The starting design was an 85-residue helical minibinder set against a bacterial dephospho-CoA kinase, the enzyme that completes the synthesis of coenzyme A. All structures and outcomes described here were computed, and none was confirmed by experiment.

Target sequence: MPANSEPVTTEPSKLNPQNSQTPQNSALIRRIIGLTGSISTGKTTVSNYLANTHKLPVFDADIYAREAVNLDSPILRQISERYSDDILLSDGNLDRKKLGQIIFNNPDERRWLELQIHPYVRERLINSSKSYICQGENSKSPIILVVPLLFESNMTDLVTEIWVVSCAPAHQLERLMQRDHLTLEQAQARINSQMPIEEKCARADVVLDNSSTLENLLQQVDSALNRQPLP

Starting design: MRTVAELTAGAETPEELARLALKGFDELLDEAERRAEEGDDEDAGVMSDLLDDFIEEAPEAFAERGWSPDAESMALILQVLRGPQ

Predicted starting complex, target first:
């Protein structure tokens, strides 16, 4: 006859808290890639490839700047309080032409507007990154921040590595002439007025060279994604 | 069509540069709106690219003169004024 004394078994009152507080992935630092470059170097081609083929999270500073004054935004309400409801179109959206007219001769108003927009863009880049990290549990997938003025806006502190898209001046010139229907002289003037790409490349962790084929550029992107962090 | 460098030539202060850039951008926006009203989808794509290029070029005109805070301010303002097409 089996005499069963049931063991008093309790699961440990809690699992090793190491699973919640010291994940090994934290020691490898989540990659936050700042993507930048000069005019017509192919930043959008790279960002679209990262988003659509690699399914990586891509957060764009320019999109956030445009969103800052969307319908129902707190910033739009502040604009309408400052300039009256006449600044709004009949559908409640910002009359951007009227805003432009107000700020044209008023540097104080331009400064006021910038002070509303800049913290919003920065906060959106931070919060979108944090939200993705929280969803992504054990994922080490890089996060992409597209910031055309990454150095000039002092947003390098938001990223762990900097990617600069670059191309040979001759190819940049050709693209500007074809895309924008510019004369050679006009395209050369645009290129000559830019901050030297060499200065941006010197500060970059990765330089993506778009002077050859699209396939070559995308292979460089794949190689840069597989880059291993320092121990 | 005039480049940002041509439009802003002769600016000696950040305020002069800002006014010239804002004027040039407003004229480009007006042209984009006029072409969109005419219903030419090919021209609309060209104008969208020109607006994006202007937004990229105008801040660089500030930066190359050593006016980097004004460069960022101009970039944010132009994005706000650009809006959806």
């Amino acid at each position: 006859m089996p005499a069963n004394s049931e063991p008093v078994t309790t699961e440990p009152s809690k699992l090793n808290p190491q699973n919640s507080q010291t994940p090994q992935n934290s020691a490898l630092i989540r990659r936050i890639i700042g993507l930048t470059g000069s005019i017509s170097t192919g930043k959008t081609t790279v960002s679209n490839y990262l988003a659509n083929t690699h399914k990586l999270p891509v957060f764009d500073a320019d999109i956030y700047a445009r969103e800052a004054v969307n319908l129902d935004s707190p910033i739009l309400r502040q604009i309408s309080e400052r300039y009256s409801d006449d600044i709004l179109l009949s559908d409640g959206n910002l009359d951007r032409k009227k805003l432009g007219q107000i700020i044209f001769n008023n540097p104080d108003e331009r400064r006021w507007l910038e002070l509303q927009i800049h913290p919003y863009v920065r906060e959106r880049l931070i919060n979108s990154s944090k939200s993705y990290i929280c969803q992504g549990e054990n994922s080490k997938s890089p996060i992409i921040l597209v910031v055309p003025l990454l150095f000039e806006s002092n947003m390098t502190d938001l990223v762990t590595e900097i990617w600069v898209v670059s191309c040979a001046p001759a190819h940049q010139l050709e693209r500007l002439m074809q895309r924008d229907h510019l004369t050679l002289e006009q395209a050369q003037a645009r290129i000559n007025s830019q901050m030297p790409i060499e200065e941006k490349c010197a500060r970059a962790d990765v330089v993506l060279d778009n002077s050859s084929t699209l396939e070559n550029l995308l292979q460089q992107v794949d190689s840069a994604l597989n880059r291993q962090p320092l121990p | 069509m005039r480049t940002v460098a041509e439009l802003t030539a002769g600016a000696e202060t950040p305020e002069e540069l800002a006014r010239l850039a804002l004027k040039g951008f407003d004229e480009l926006l007006d042209e984009a709106e006029r072409r969109a009203e005419e219903g030419d989808d090919e021209d609309a794509g060209v104008m969208s690219d020109l607006l994006d290029d202007f937004i990229e070029e105008a801040p660089e005109a500030f930066a190359e003169r050593g006016w980097s805070p004004d460069a960022e301010s101009m970039a944010l303002i132009l994005q706000v004024l650009r809006g959806p097409q």

The binder lay on the kinase mainly through three helices. Its second helix covered the target's Phe104 and formed salt bridges with Lys97 and Arg110. Its acidic third helix faced the target's Lys43, Arg66, Arg179, Arg190 and Lys200. Its fourth helix set leucine and valine side chains against the target's Val69, Leu99, Gly100, Ile117 and His118. Each variant was built on the running best, initially this design, and compared with it.

Glutamate in place of Asp53, with aspartate in place of Glu60, made predicted binding essentially no different. The longer Glu53 kept the salt bridges to the target's Arg179 and Arg190 but left Ile39. The shorter Asp60 lost the bridge to the target's Lys200 while retaining a hydrogen bond to the backbone of Met195. Both swaps preserved charge, and neither was retained.

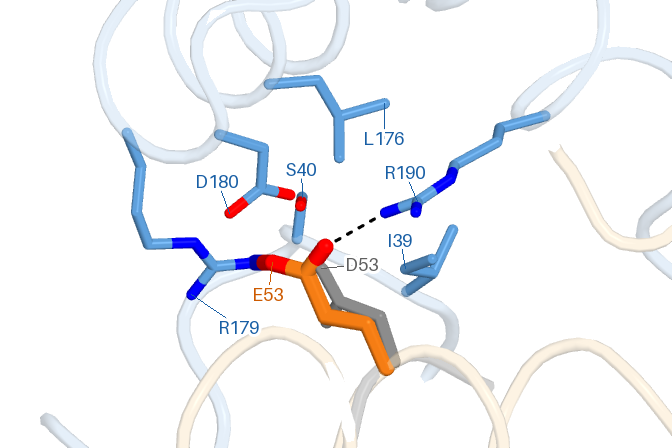
Glutamate in place of Asp53 near the target's Arg179, Asp180 and Arg190, with the old side chain gray, the new one orange and target residues blue. The close-ups each come from a single predicted structure, whose polar contacts are dashed; a bond that most other predictions lack is treated as absent in the text.

Glycine in place of Ala18, methionine in place of Phe62 and arginine in place of Glu64 were together predicted to enhance affinity. Gly18 and Met62 only grazed the target's Phe104, and Arg64 gave up the contact with Ser193, so the new side chains offered little explanation. The whole pose shifted, however, bringing the binder's Leu22 onto the target's Gly100 and Gln101. This variant became the running best.

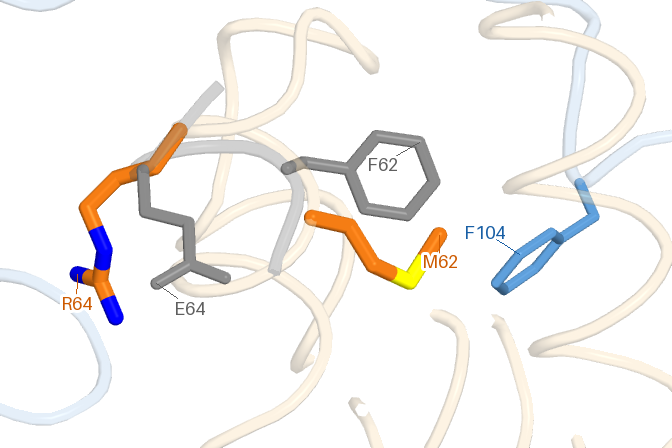
Arginine in place of Glu64 and methionine in place of Phe62, with the target's Phe104 and the old binder laid onto the new pose.

With leucine in place of Asp26, glutamine in place of Asp43, tyrosine in place of Glu72 and asparagine in place of Gln79, the design was predicted to be a superior binder. The pose moved again. Glu72 had bridged to the target's Lys200 but sat near the like-charged Glu152. Tyr72 instead hydrogen-bonded to the target's His118 and rested against Ser153 and Met155. Leu26 left the target's Lys97 for Gly100 and Phe104, Asn79 preserved hydrogen bonds to Asp62 and Arg66, and Gln43 made no lasting contact. Covering nonpolar surface with uncharged side chains plausibly helped, though no swap was tested alone. All four were carried forward.

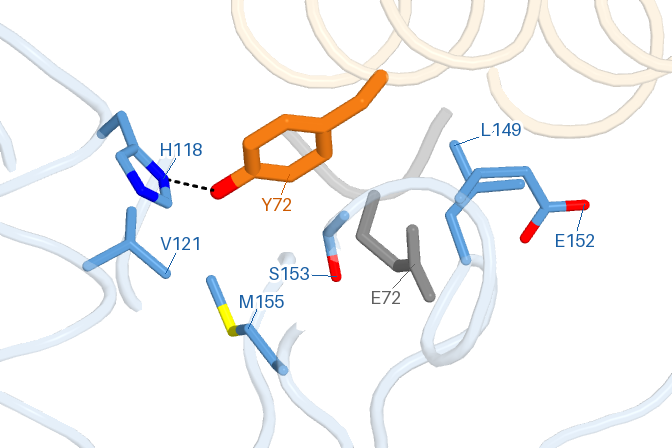
Tyrosine in place of Glu72 among the target's His118, Glu152, Ser153 and Met155, with the old binder laid onto the new pose.

Glycine in place of Glu6, threonine in place of Ser68, alanine in place of Ser73 and glutamate in place of Arg82 yielded a far looser predicted binder. No reliable placement emerged, so new contacts could not be read. Alanine could not supply Ser73's hydrogen bond to the target's Glu114, and the swaps also disturbed positions facing Glu152 and Arg66, but the cause remained open. The set was discarded.

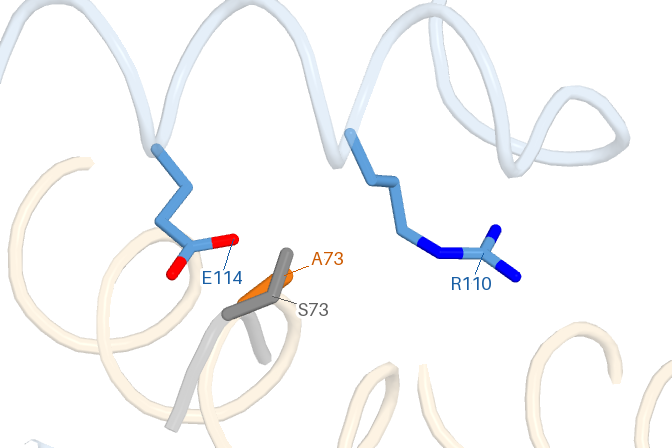
Alanine in place of Ser73, with the target's Arg110 and Glu114.

Tryptophan in place of Glu57, with threonine in place of Leu81, was computed to be unfavorable. Trp57 traded a salt bridge with the target's Arg190 for broad contact with Ile39, Arg190, Ser193 and Gln194. Leu81 had rested on the target's Leu99 and Gly100 and hydrogen-bonded through the backbone to Arg96, whereas the smaller, polar Thr81 hardly reached that patch. The tryptophan's new contacts may have been too little compensation, and both swaps were dropped.

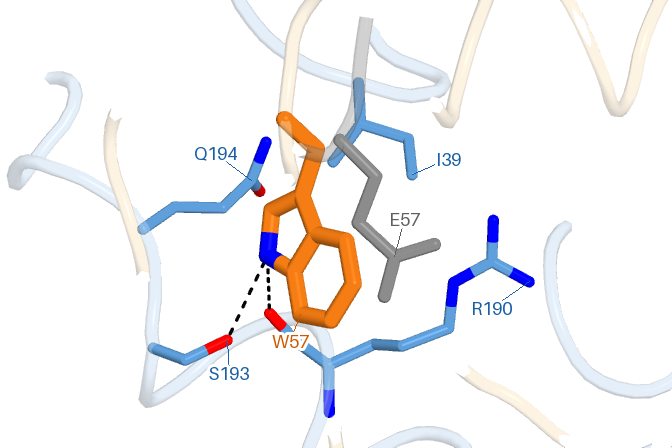
Tryptophan in place of Glu57 beside the target's Ile39, Arg190, Ser193 and Gln194.

Arginine in place of Ala71 and proline in place of Leu81 made predicted binding much weaker, leaving no dependable pose. Proline lacks a backbone NH and tends to distort helices, so it may have upset the segment that met the target's Arg96, Leu99 and Gly100. A bulky arginine near the target's Leu149 could also have interfered. Neither was kept.

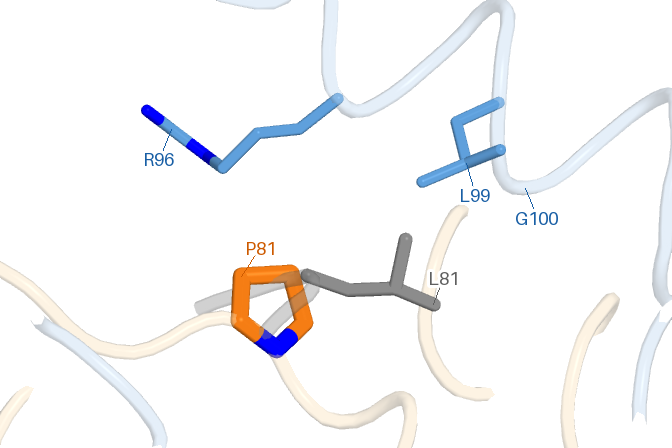
Proline in place of Leu81 near the target's Arg96, Leu99 and Gly100, with the variant laid onto the earlier design's pose.

Aspartate in place of Glu15, with isoleucine in place of Ala63, was affinity-enhancing in the prediction. Asp15 reproduced the old contacts with the target's Pro107 and Arg110. Ile63 stayed on the target's Glu152 and extended to Met195, a natural partner for a hydrocarbon side chain, while the binder's Tyr72 gained Leu149 and its Glu60 no longer crowded Glu152. These rearrangements seemed the likelier source of the gain, although the swaps were never separated. The variant became the running best.

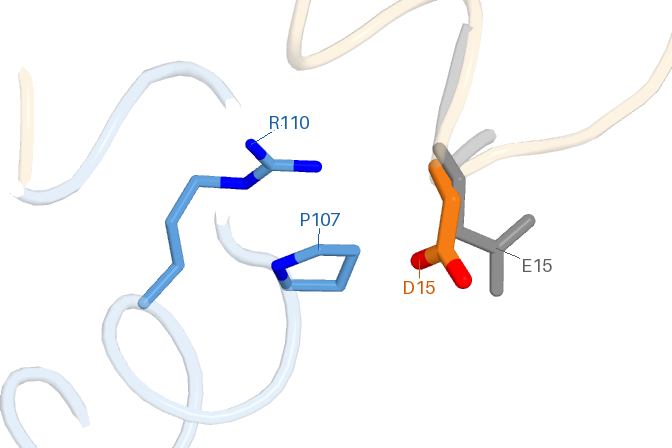
Aspartate in place of Glu15 beside the target's Pro107 and Arg110.

With leucine in place of Met1, glutamine in place of Glu57, arginine in place of Pro59 and phenylalanine in place of Leu81, the model gave an inferior binder. Leu1 stayed clear of the target, Gln57 added contact with its Arg190, Arg59 bridged to its Asp62, and Phe81 spread onto its Arg96 and Ile103. Yet the binder's Arg19, Leu22 and Leu26 each lost a partner, suggesting that the local gains had displaced the second helix. The running best stood.

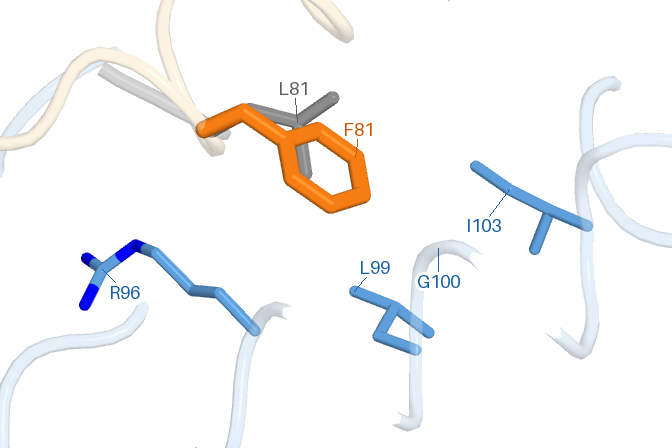
Phenylalanine in place of Leu81 against the target's Arg96, Leu99, Gly100 and Ile103.

Glutamate in place of both Asp53 and Arg64 yielded a binder predicted to be about equivalent to the running best. Glu53 lost the salt bridge to the target's Arg179, while Glu64 touched Arg190 and made a backbone hydrogen bond to Ser193. Either the changes offset each other or neither mattered much. They were not adopted.

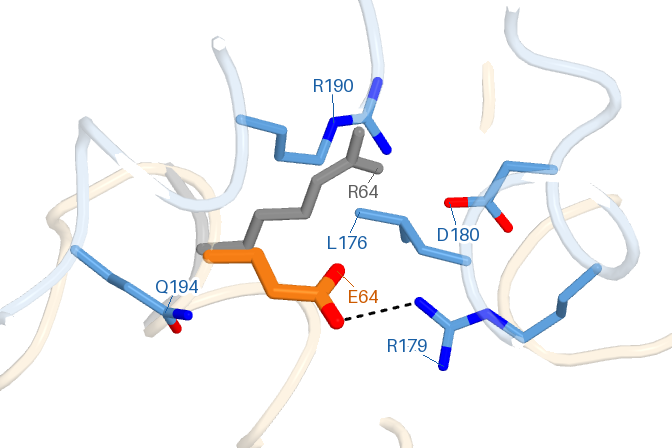
Glutamate in place of Arg64, with the target's Arg179, Arg190 and Gln194 and the old binder laid onto the new pose.

Alanine in place of Ile63, tyrosine in place of Leu81 and valine in place of Gly83 were strongly unfavorable in the model. Ala63 fell short of the target's Met195. Tyr81 hydrogen-bonded to the backbone of the target's Arg96 and Gly100 but abandoned Leu99, and Val83 found no stable partner. The binder's Asp52 and Asn79 also lost their polar links to the target's Arg66. New hydrogen bonds apparently could not offset these losses, and the variant was set aside.

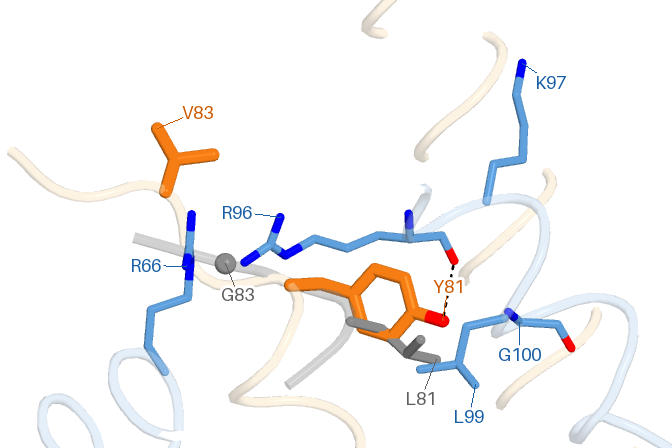
Tyrosine in place of Leu81 and valine in place of Gly83, near the target's Arg66, Arg96, Leu99 and Gly100.

Tyrosine in place of Arg19, isoleucine in place of Leu22, aspartate in place of Glu33 and alanine in place of Glu56 left predicted binding about the same. Tyr19 and Ile22 still covered the target's Phe104, and Asp33 still paired with Lys97. Ala56 remained on the target's Ile39 but could not bridge to Lys43, at no evident net cost. The running best was unchanged.

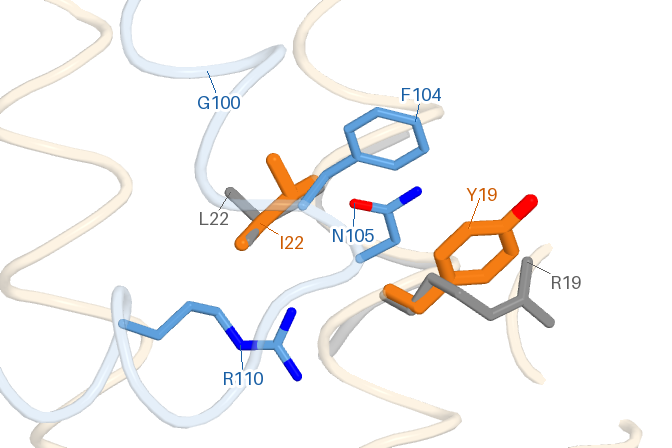
Tyrosine in place of Arg19 and isoleucine in place of Leu22, beside the target's Phe104, Asn105 and Arg110.

Alanine in place of Glu56, with glutamate in place of Arg64, was predicted to be roughly affinity-neutral. The bridge to the target's Lys43 disappeared again, and position 64 lay against the target's Ser193 with either charge. Both the bridge and that charge therefore seemed dispensable. The pair was not carried forward.

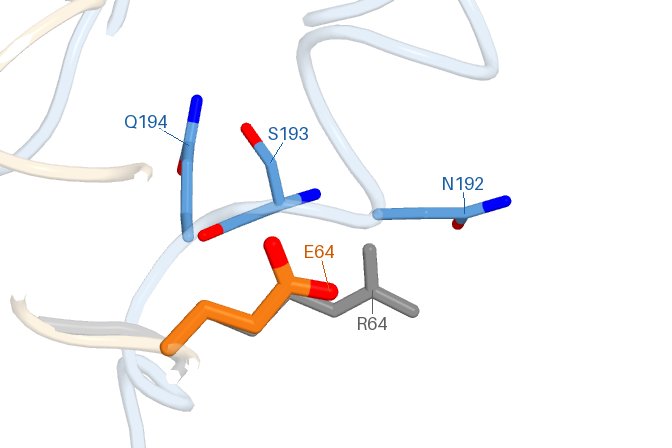
Glutamate in place of Arg64 near the target's Asn192, Ser193 and Gln194.

With glutamine in place of Glu56, leucine in place of Glu60, methionine in place of Ile63 and alanine in place of Leu76, the design was expected to be a poorer binder. Gln56 hydrogen-bonded to the target's Gly37 and Lys43, and Leu60 settled on Glu152 and Gln194. However, Met63 missed the target's Met195, and Ala76 was too short to cover Ile117 and His118 as leucine had. The lost nonpolar contact probably outweighed the additions, and the set was dropped.

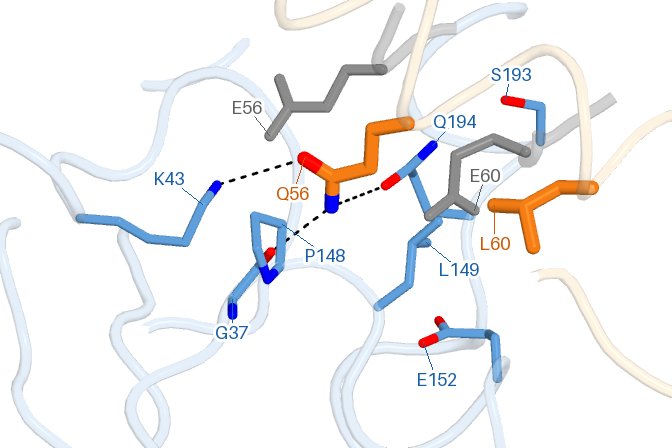
Glutamine in place of Glu56 and leucine in place of Glu60, among the target's Gly37, Lys43, Leu149, Glu152 and Gln194.

Lysine in place of Ile63 and methionine in place of Tyr72 produced a much looser binder in the prediction. Lys63 held no lasting contact, despite the opposite charge of the target's Glu152. Met72 touched the target's Glu152 and Ser153 but relinquished His118, Leu149 and Met155. Flexible chains seemed poor substitutes for the branched group and the ring, and neither was retained.

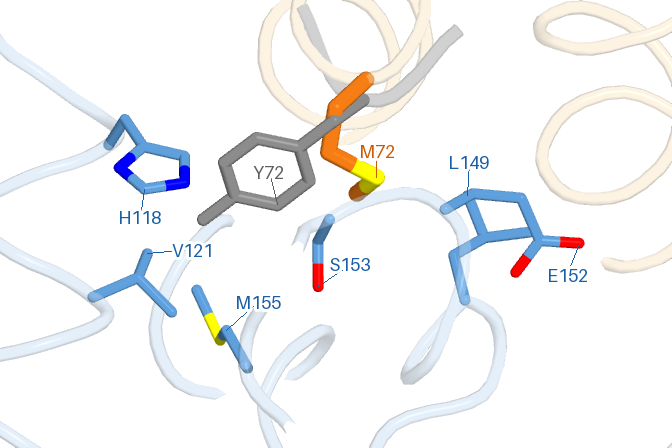
Methionine in place of Tyr72 near the target's His118, Leu149, Glu152, Ser153 and Met155.

Phenylalanine in place of both Tyr72 and Leu81, valine in place of Ser73 and aspartate in place of Gly83 were computed to be highly unfavorable. Removing the hydroxyls at 72 and 73 removed hydrogen bonds to the target's His118 and Glu114, and Phe72 also left Leu149 and Met155. Asp83 merely brushed the target's Arg66. Phe81 again reached the target's Ile103 while the binder's Leu22 and Leu26 lost contacts. Any of these changes could have contributed, and the running best stood.

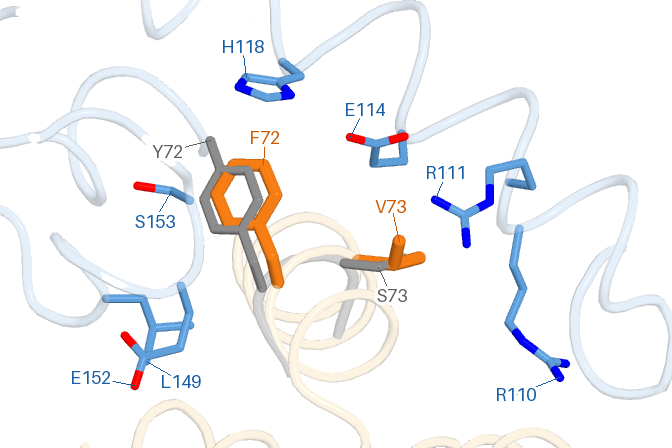
Phenylalanine in place of Tyr72 and valine in place of Ser73, beside the target's Glu114, His118 and Ser153.

Serine in place of Asp30, threonine in place of Glu56, tryptophan in place of Tyr72 and phenylalanine in place of Arg82 made predicted binding weaker. Trp72 preserved the tyrosine's contacts, including the hydrogen bond, so the cost may have lain elsewhere. Ser30 and Thr56 lost bridges to the target's Lys97 and Lys43. Phe82 withdrew from the target's Arg66, and the binder's Asp52 and Ser73 lost their polar links to the target's Arg66 and Glu114. The swaps were discarded.

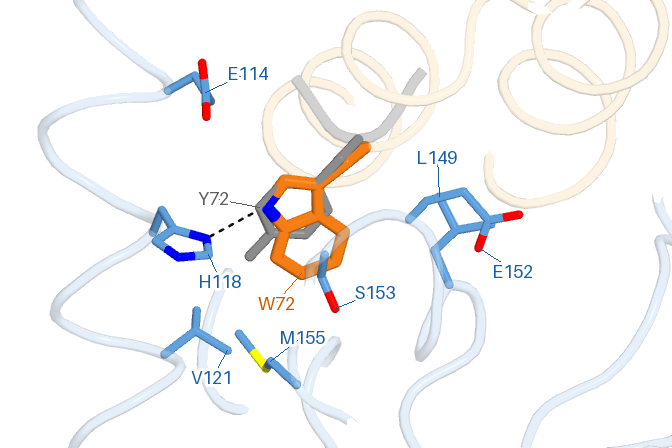
Tryptophan in place of Tyr72 among the target's His118, Leu149, Ser153 and Met155.

Glutamine in place of Glu33, tyrosine in place of Arg64 and threonine in place of Leu76 had little net effect on predicted affinity. Gln33 gave up a bridge to the target's Lys97, and Tyr64 lay along Ser193 and Gln194. Thr76 kept contact with the target's Ile117 and formed a hydrogen bond to His118 as Tyr72 lost its own, an exchange that may have balanced out. None was adopted.

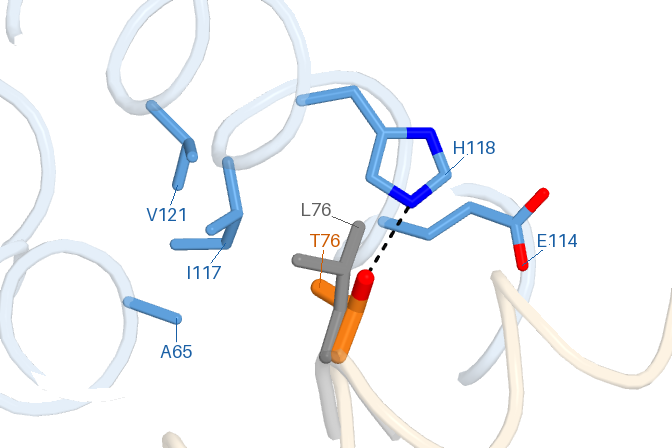
Threonine in place of Leu76 beside the target's Glu114, Ile117 and His118.

The best design overall was thus the one completed by Asp15 and Ile63, which also carried Gly18, Leu26, Gln43, Met62, Arg64, Tyr72 and Asn79. Its interface was modelled with confidence, and it was predicted to bind far better than the start.

Final design: MRTVAELTAGAETPDELGRLALKGFLELLDEAERRAEEGDDEQAGVMSDLLDDFIEEAPEAMIRRGWSPDAYSMALILNVLRGPQ

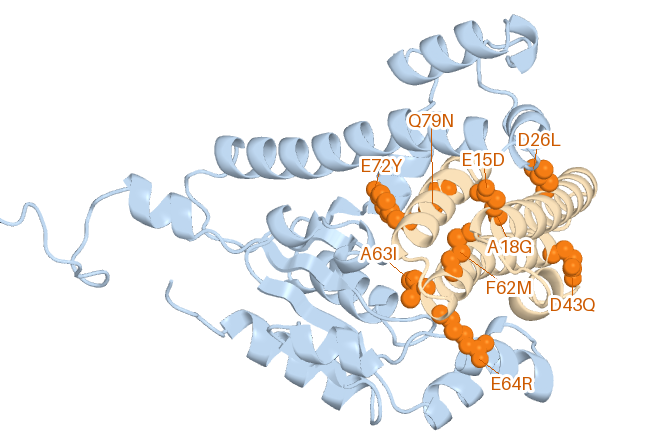
The whole final complex, with the target pale blue, the binder pale orange and side chains that differ from the start as orange spheres.

Since swaps always came in groups, the preferences of single positions remained inferences. The predictions favored a binder anchored by its fourth helix: tyrosine at 72 against the target's His118, Leu149 and Met155, serine at 73 facing Glu114, leucine or perhaps threonine at 76 on Ile117, and leucine at 81 on Leu99 and Gly100. On either side, they favored isoleucine at 63 reaching the target's Met195 and nonpolar residues at 22 and 26 around Phe104 and Gly100. Polar support came from the binder's Asp30 at the target's Lys97, and from its Asp52 and Asn79 at Arg66. Binder positions 33, 53, 56 and 64 appeared tolerant.

The predictions disfavored every variant that replaced the binder's Leu81, Ile63, Tyr72, Ser73 or Arg82 once these were in place, whether with smaller, bulkier, charged or helix-breaking residues. Above all, they argued against adding peripheral contacts or hydrogen bonds at the expense of well-fitted nonpolar packing.